# Designing a helical minibinder for a bacterial HEPN domain

A tyrosine stands among the nonpolar side chains of this site, offering a binder both a ring to lie against and a hydroxyl for hydrogen bonding. It belongs to a bacterial HEPN domain-containing protein, the target of a 92-residue minibinder that docks mainly through its first and third helices.

Target sequence: MRDETVEWITQAEYDIDTAQAMFDAGRYIYSVFMSHLAIEKSLKAMVVEYLGEAPPKTHNLIYLLKLCKVELSDSQVRFIAQLNTAAVAIRYPDELKILIEQYPSSIAEKYLENAREVVKCLKQKAN

Starting binder: GESSSLLSERTIETFIEFLEWMLEIFEDYANNPELSEEARKLAKKVKDELKKLIKDIKSSSSDDFKKYLKIFKSKYLNKLDKALLEFASASQ

A model of the two together, with the target as the first chain:
Amino acid sequence: MRDETVEWITQAEYDIDTAQAMFDAGRYIYSVFMSHLAIEKSLKAMVVEYLGEAPPKTHNLIYLLKLCKVELSDSQVRFIAQLNTAAVAIRYPDELKILIEQYPSSIAEKYLENAREVVKCLKQKAN
Amino acid sequence: GESSSLLSERTIETFIEFLEWMLEIFEDYANNPELSEEARKLAKKVKDELKKLIKDIKSSSSDDFKKYLKIFKSKYLNKLDKALLEFASASQ
Repeated sequence: MRDETVEWITQAEYDIDTAQAMFDAGRYIYSVFMSHLAIEKSLKAMVVEYLGEAPPKTHNLIYLLKLCKVELSDSQVRFIAQLNTAAVAIRYPDELKILIEQYPSSIAEKYLENAREVVKCLKQKAN
Repeated sequence: GESSSLLSERTIETFIEFLEWMLEIFEDYANNPELSEEARKLAKKVKDELKKLIKDIKSSSSDDFKKYLKIFKSKYLNKLDKALLEFASASQ
């Protein structure tokens, strides 16, 4: 594993801890965004490790997933797509209001659990 | 493991990155010609609150992100939520 790859993965693990802290505080939309950051950084770690290239500066998880060409389960790919869609939706004010007022804790919890598993999976594949 | 102090510092940095991402979003809102002038002004207000929040966090001492987040909720996050809701409601 490259030193830069280790740094990206370590930062992704910190993002999971932050997402957990936000979830525990009842801040579910913030937990979802930090779950997104964790996935983003773990995919950037794969770009560094597998391609030997600096990862692009983007929040687009589907773009990063296609770029690094790592194999994940169908359910994990669907989760990443769902998470990516949520991040796009927040850029529209009417969606933002809904997300702030009514974000279900069950969805945030599932996203946090899935993000933790994806980070573990990608860390293992980088070895 | 890393020491809990190092983990707390890295977790705070992660939270700052999230706030910087929110800054990007509210910069886009402030410059969106499809929004009303009032909505763009409120988006700028949220952006300014985010900048102040980031500055306050960077000047704060913290041993543990969970403890810092608890204090932070009572002082800052409720205020940020209110600003976000005011913007979202005004731009409907």

All structures here are computed, and every verdict on binding is a prediction from a modeled interface, not a measurement. Each design adds mutations to the parent, meaning the best binder so far. Mutations are always in the binder.

## Around the target's R27, Y30 and P93

Design 1 combines F26R, N78I, D81N and Q92F, and is predicted to impair binding severely. In the parent's helix 3, N78 hydrogen-bonds to target R27, while D81 forms a salt bridge with that arginine and a hydrogen bond with the site's tyrosine, Y30. Isoleucine has no polar group and asparagine no charge, so this network probably suffers. Binder F26 only grazes target L96, and Q92 rests on target D94 and K97. The variant has no reliable pose, so its own contacts are unknown.

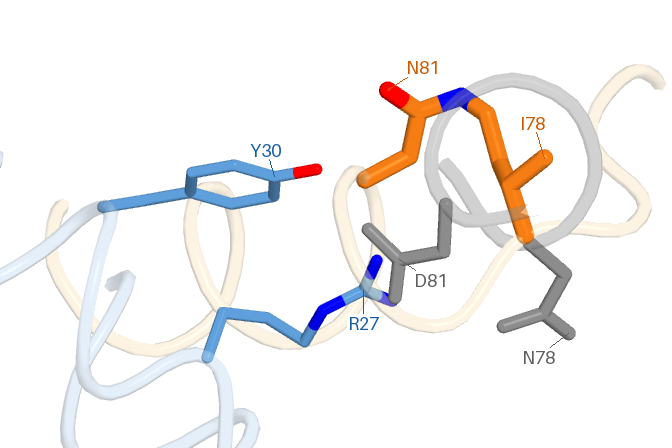
D81N and N78I near target R27 and Y30, with the variant overlaid on the parent's pose, old side chains in gray, new ones in orange and target residues in blue. Throughout, dashed lines are the polar contacts of just the one model drawn; the text follows the consensus of the predictions, so the two can differ.

Design 2, with R10Y and Y29F, is also predicted to impair binding greatly. Both sit in helix 1, where R10 lies against target Y14, and Y29 covers target R91 and P93 while hydrogen-bonding to the backbone of I90 and Y92. The mutations remove a charge and a hydroxyl, respectively. With no dependable model of the complex, neither can be singled out.

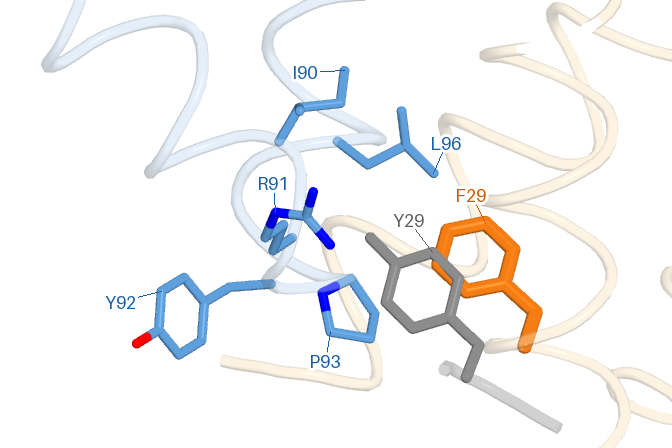
Y29F, overlaid on the parent's pose, beside target I90, R91, Y92 and P93.

F65L and L77E make up design 3, for which the prediction is much impaired binding. Binder F65 touches target A21, and L77 nestles among target M22, R27 and Y30. Glutamate might seem a partner for the arginine, but it would also put a charge against methionine and an aromatic ring, a plausible cost. No credible pose emerges to test this.

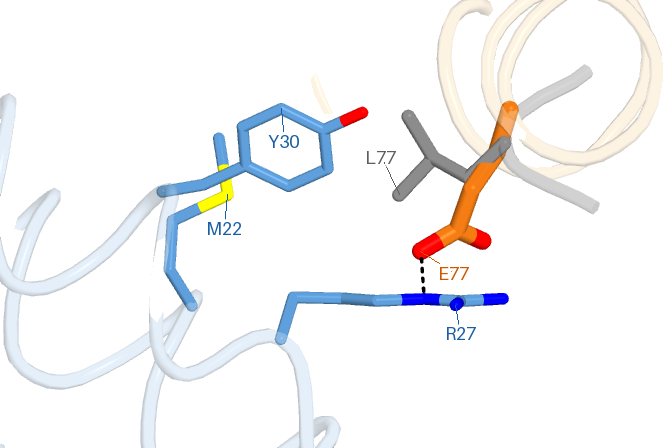
L77E among target M22, R27 and Y30.

Design 4 carries R10K, Y29F, L35Q and F87E, which together are predicted to impair binding sharply. The parent surrounds target P93 with Y29, the loop residue L35 and F87, which also reaches target L96. Glutamine and glutamate would make this nonpolar cover polar, while lysine changes the group facing target Y14. The docking is uncertain, so that explanation remains an inference.

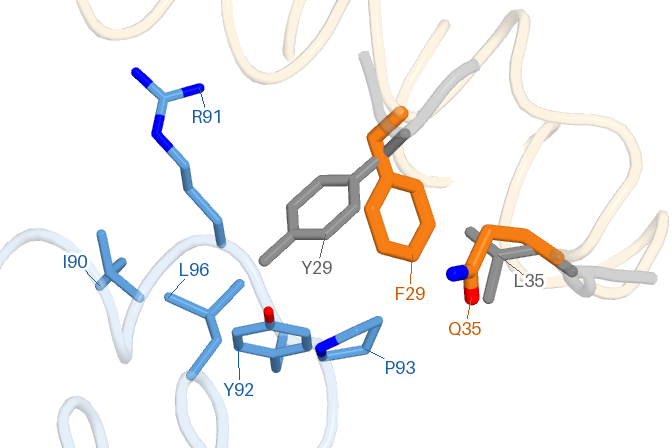
Y29F and L35Q, overlaid on the parent's pose, near target R91, Y92, P93 and L96.

With D81Q and S91T, design 5 is predicted to impair binding by a wide margin. Glutamine is longer than aspartate and neutral, so it cannot keep the salt bridge to target R27. Threonine adds a methyl group where binder S91 meets target P93. The lost charge seems the likelier problem, though the variant settles into no clear pose.

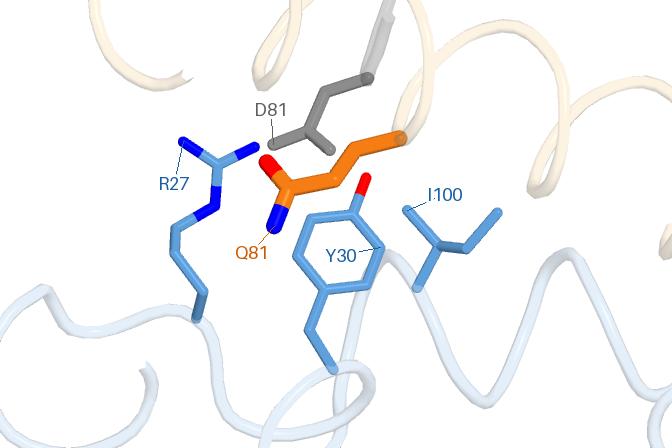
D81Q, overlaid on the parent's pose, with target R27, Y30 and I100.

## The nonpolar surfaces at M22, M34, L96 and I100

Design 6 pairs F15V with L85F, and a large impairment of binding is predicted. Binder F15 reaches from helix 1 to target M22 and M34, and L85 in helix 3 lies on target I100 and E101. Valine may leave a gap at the first site and phenylalanine may crowd the second, but there is no trustworthy pose to show either.

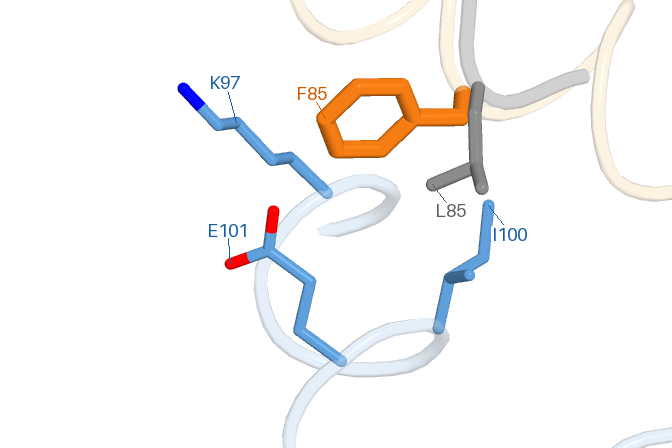
L85F facing target K97, I100 and E101.

L69H and A88D, in design 7, are predicted to impair binding heavily. In helix 3 of the parent, L69 covers target A21 and M22, and the small A88 fits against target L96 and K97. Both replacements bring polar groups to largely nonpolar contacts, which may cost more than an aspartate could gain from the nearby lysine. The model cannot place this variant with confidence.

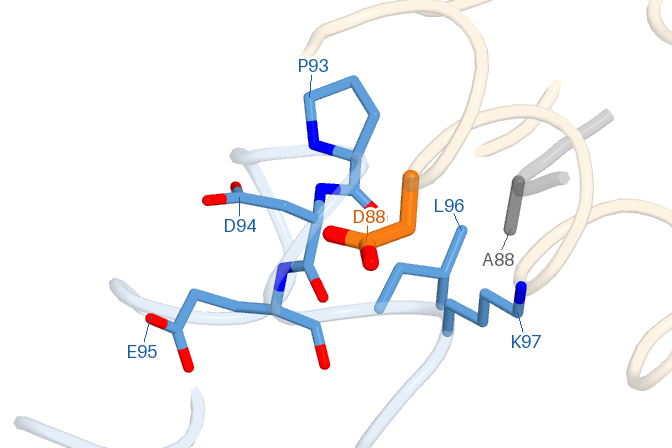
A88D, overlaid on the parent's pose, near target D94, L96 and K97.

Design 8 introduces T14V, F18Y, D28N and D81E, and is predicted to impair binding markedly, with no reliable pose. Valine cannot make the hydrogen bond from binder T14 to target D15, and asparagine gives up the salt bridge from D28 to target R91. Tyrosine adds a hydroxyl where F18 sits among target Y30, F33 and M34. D81E keeps the charge facing target R27 but lengthens its reach. Any of these could contribute.

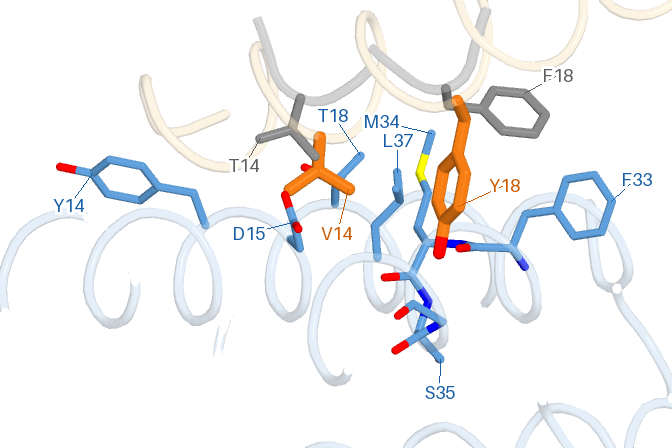
F18Y and T14V, overlaid on the parent's pose, with target D15, T18, F33 and M34.

## The start of helix 1 and the middle of helix 3

Design 9 has L7Y, R10Q, E17Q and L77W, a set predicted to impair binding. The parent's L7 and R10 both lean on target Y14. E17Q would relieve a like-charge approach to target D15, but also removes the salt bridge to target K41. Tryptophan may be too bulky for the leucine's niche beside target M22 and Y30. Again, no pose is firm enough to check.

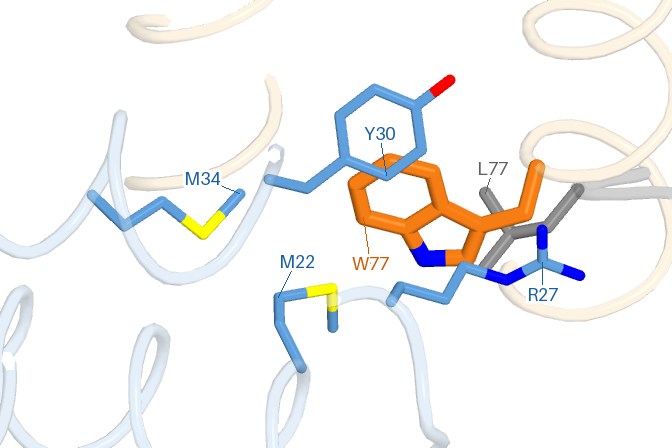
L77W with target M22, R27, Y30 and M34.

For design 10, which contains L7V, M22G, K73R and L80W, binding is predicted to be badly impaired. Apart from L7 on target Y14, these positions do little in the parent: K73 brushes target A25 and R27, L80 brushes target Y30, and the binder's own M22 has no lasting contact. The contacts do not explain so large a loss, and the variant's pose is unresolved. Glycine within helix 1 could destabilize the binder itself.

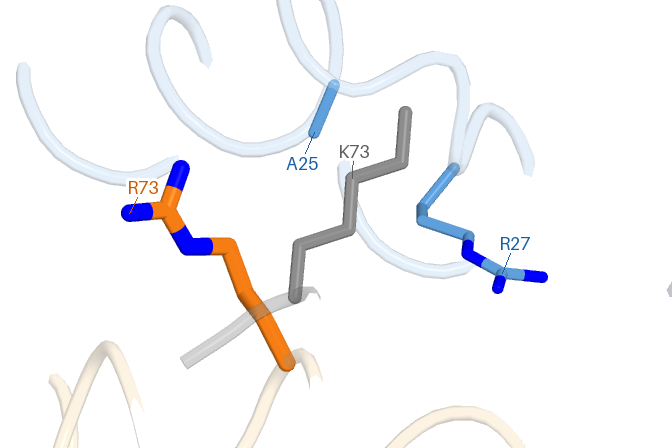
K73R next to target A25 and R27.

Design 11 brings together T14S, Y29F, K73M and S74L, and is predicted to improve binding. Where K73 hardly reached the target and S74 made no consistent contact, M73 now lies on target M22 and L74 on target A25. This added nonpolar contact may account for the gain, and it takes a positive charge away from target R27. S14 keeps the hydrogen bond to target D15 but sheds the threonine's packing. F29 loses its hydrogen bonds to the target backbone and rests on R91 and Y92, so the hydroxyl appears dispensable here. Binder F87 and Q92 let go of target L96 and D94, respectively. No mutation is isolated, and all four pass into the new parent.

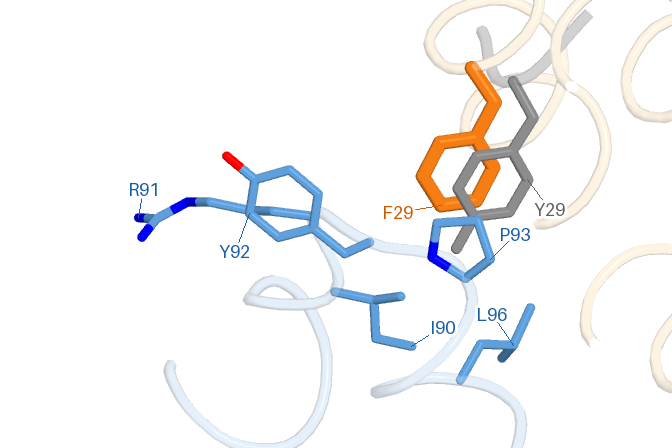
Y29F beside target I90, R91, Y92 and P93.

Adding L7S and E13K in design 12 is predicted to improve binding further. In the parent, L7 by now only skims target A21, and E13 scarcely meets target Q11. S7 both touches and hydrogen-bonds to target Y14, and K13 lies along Q11. Binder R10 gains contact with target T10, and both R10 and S14 gain hydrogen bonds with Q11, the former involving backbone. Although M73 leaves target M22, helix 1 seems better seated on this polar, rather acidic edge. Both mutations are kept, and design 12 becomes the parent.

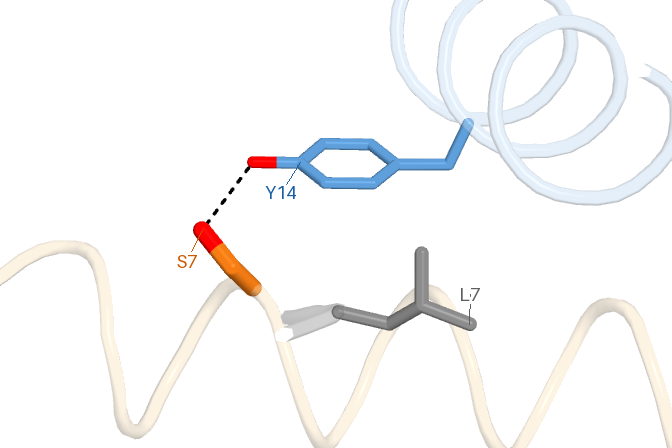
L7S at target Y14, with the earlier binder superimposed on the new pose.

## The target's K41 and the surfaces under helix 3

Design 13 applies E17R, L74N, L77A and L80I, and is predicted to impair binding strongly. The salt bridge from binder E17 to target K41 gives way to an arginine near that lysine, which is probably repulsive. In helix 3, N74 loses target A25, A77 touches R27 but no longer M22 or Y30, and I80 almost leaves Y30, which L80 covered. Helix 1 also loses its contacts with target Q11. New contacts from S14 to target K41 and from M73 to target M22 and A25 apparently do not compensate.

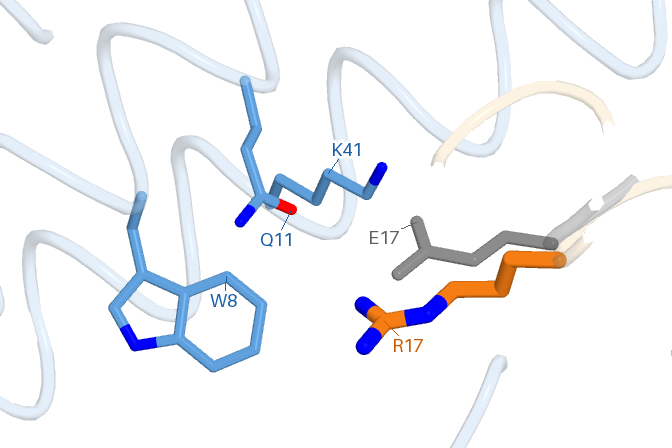
E17R with target W8, Q11 and K41.

S14V, F15L, E17R and L84F form design 14, where the prediction is a major impairment of binding. V14 touches more nonpolar surface but gives up the serine's hydrogen bonds to target Q11 and D15, and L15 loses the phenylalanine's hold on target M22. R17 trades the K41 salt bridge for one with target E40, close to the like-charged K44. F84 adds target L96 to the leucine's contacts with Y30 and I100, while binder R10 loses its salt bridge to target E7. Extra packing, it seems, does not repay the lost polar pairings.

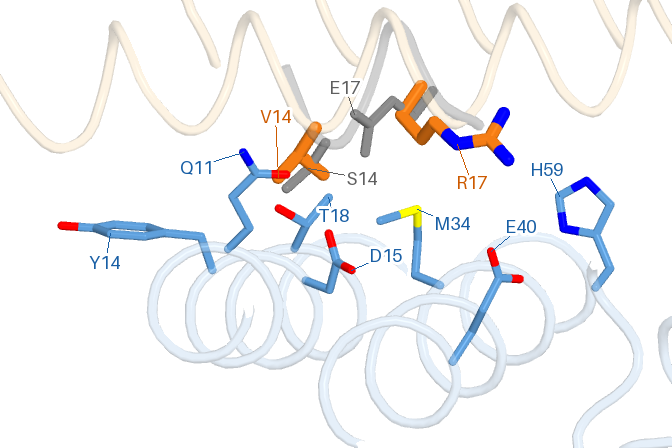
S14V and E17R with target Q11, D15, T18, M34 and E40.

Design 15 makes the mutations T11L and A88V, and is predicted to impair binding. Locally both gain: L11 settles on target Y14, which T11 only grazed, and V88 reaches target K97 as well as L96. Elsewhere M73 regains target M22, but the binder's M22, I25 and L85 lose target I90, R91 and K97, respectively. The larger side chains may nudge the helices out of their best fit.

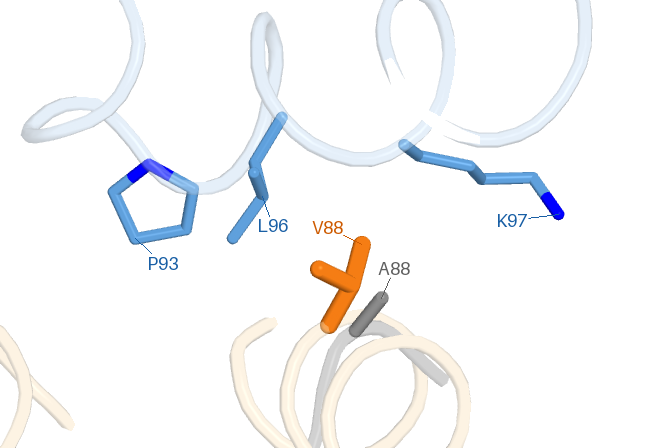
A88V near target P93, L96 and K97.

In design 16, E24K, L77Y, L85Y and A88G are together predicted to impair binding drastically. Lysine replaces the glutamate that hydrogen-bonds to target H59. Tyrosines may crowd the spaces that L77 fills beside target Y30 and L85 fills beside target I100. Glycine removes the methyl group touching target L96 and may loosen helix 3. Without a convincing pose, these effects cannot be separated.

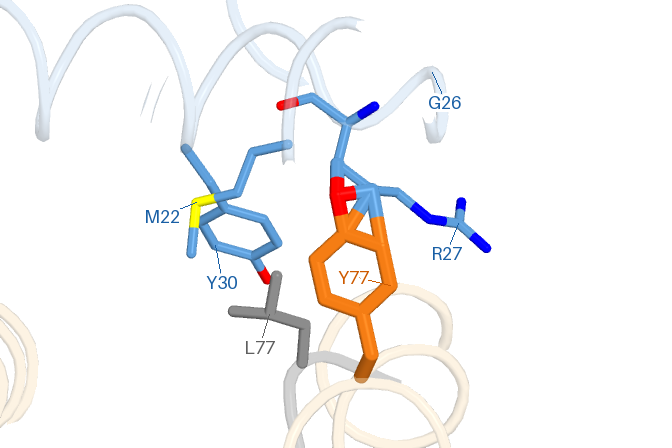
L77Y with target M22, G26, R27 and Y30.

## What the target wants

Design 12 is the best overall, with a confidently modeled interface and predicted binding far better than at the start. It carries L7S, E13K, T14S, Y29F, K73M and S74L.

Final binder: GESSSLSSERTIKSFIEFLEWMLEIFEDFANNPELSEEARKLAKKVKDELKKLIKDIKSSSSDDFKKYLKIFMLKYLNKLDKALLEFASASQ

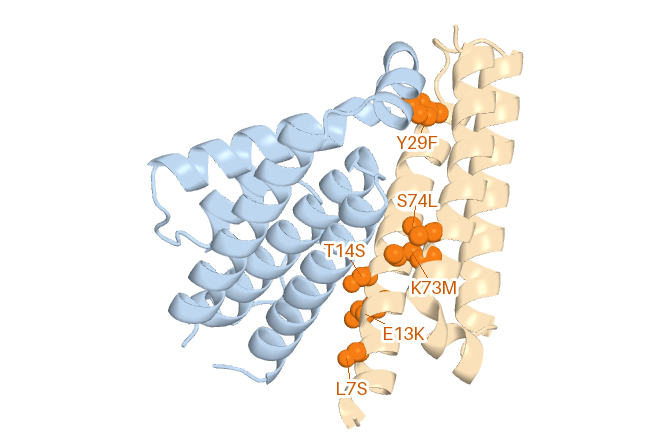
The final complex, with the target in pale blue, the binder in pale orange and side chains that differ from the start as orange spheres.

The predictions favor a nonpolar center with well-matched polar edges, although every design changes several positions, so individual preferences are inferred. On binder helix 1, aromatic F15, F18 and W21 cover target M22, Y30, F33, M34 and L37, while I25 and F29 cover the stretch from target I90 to P93. On helix 3, leucines at 74, 77, 80, 84 and 85 span target A25, Y30 and I100, with F87 and a small A88 against target L96.

At the edges, the favored binder has acids at 17, 28 and 81 for target K41, R91 and R27, with N78 supporting R27 and E24 meeting H59. Serines at 7 and 14 hydrogen-bond to target Y14, Q11 and D15, and basic residues at 10 and 13 lie near target E7 and Q11.

The predictions argue against neutralizing or reversing those acids, replacing D81 even with glutamate, putting valine at 14, shrinking F15, or adding charge to the nonpolar contacts. Every design that replaces L77, L85 or A88 fares worse than its parent. Added nonpolar surface looks most useful where the binder makes little contact, as at 73 and 74 in the starting sequence, provided the existing fit survives.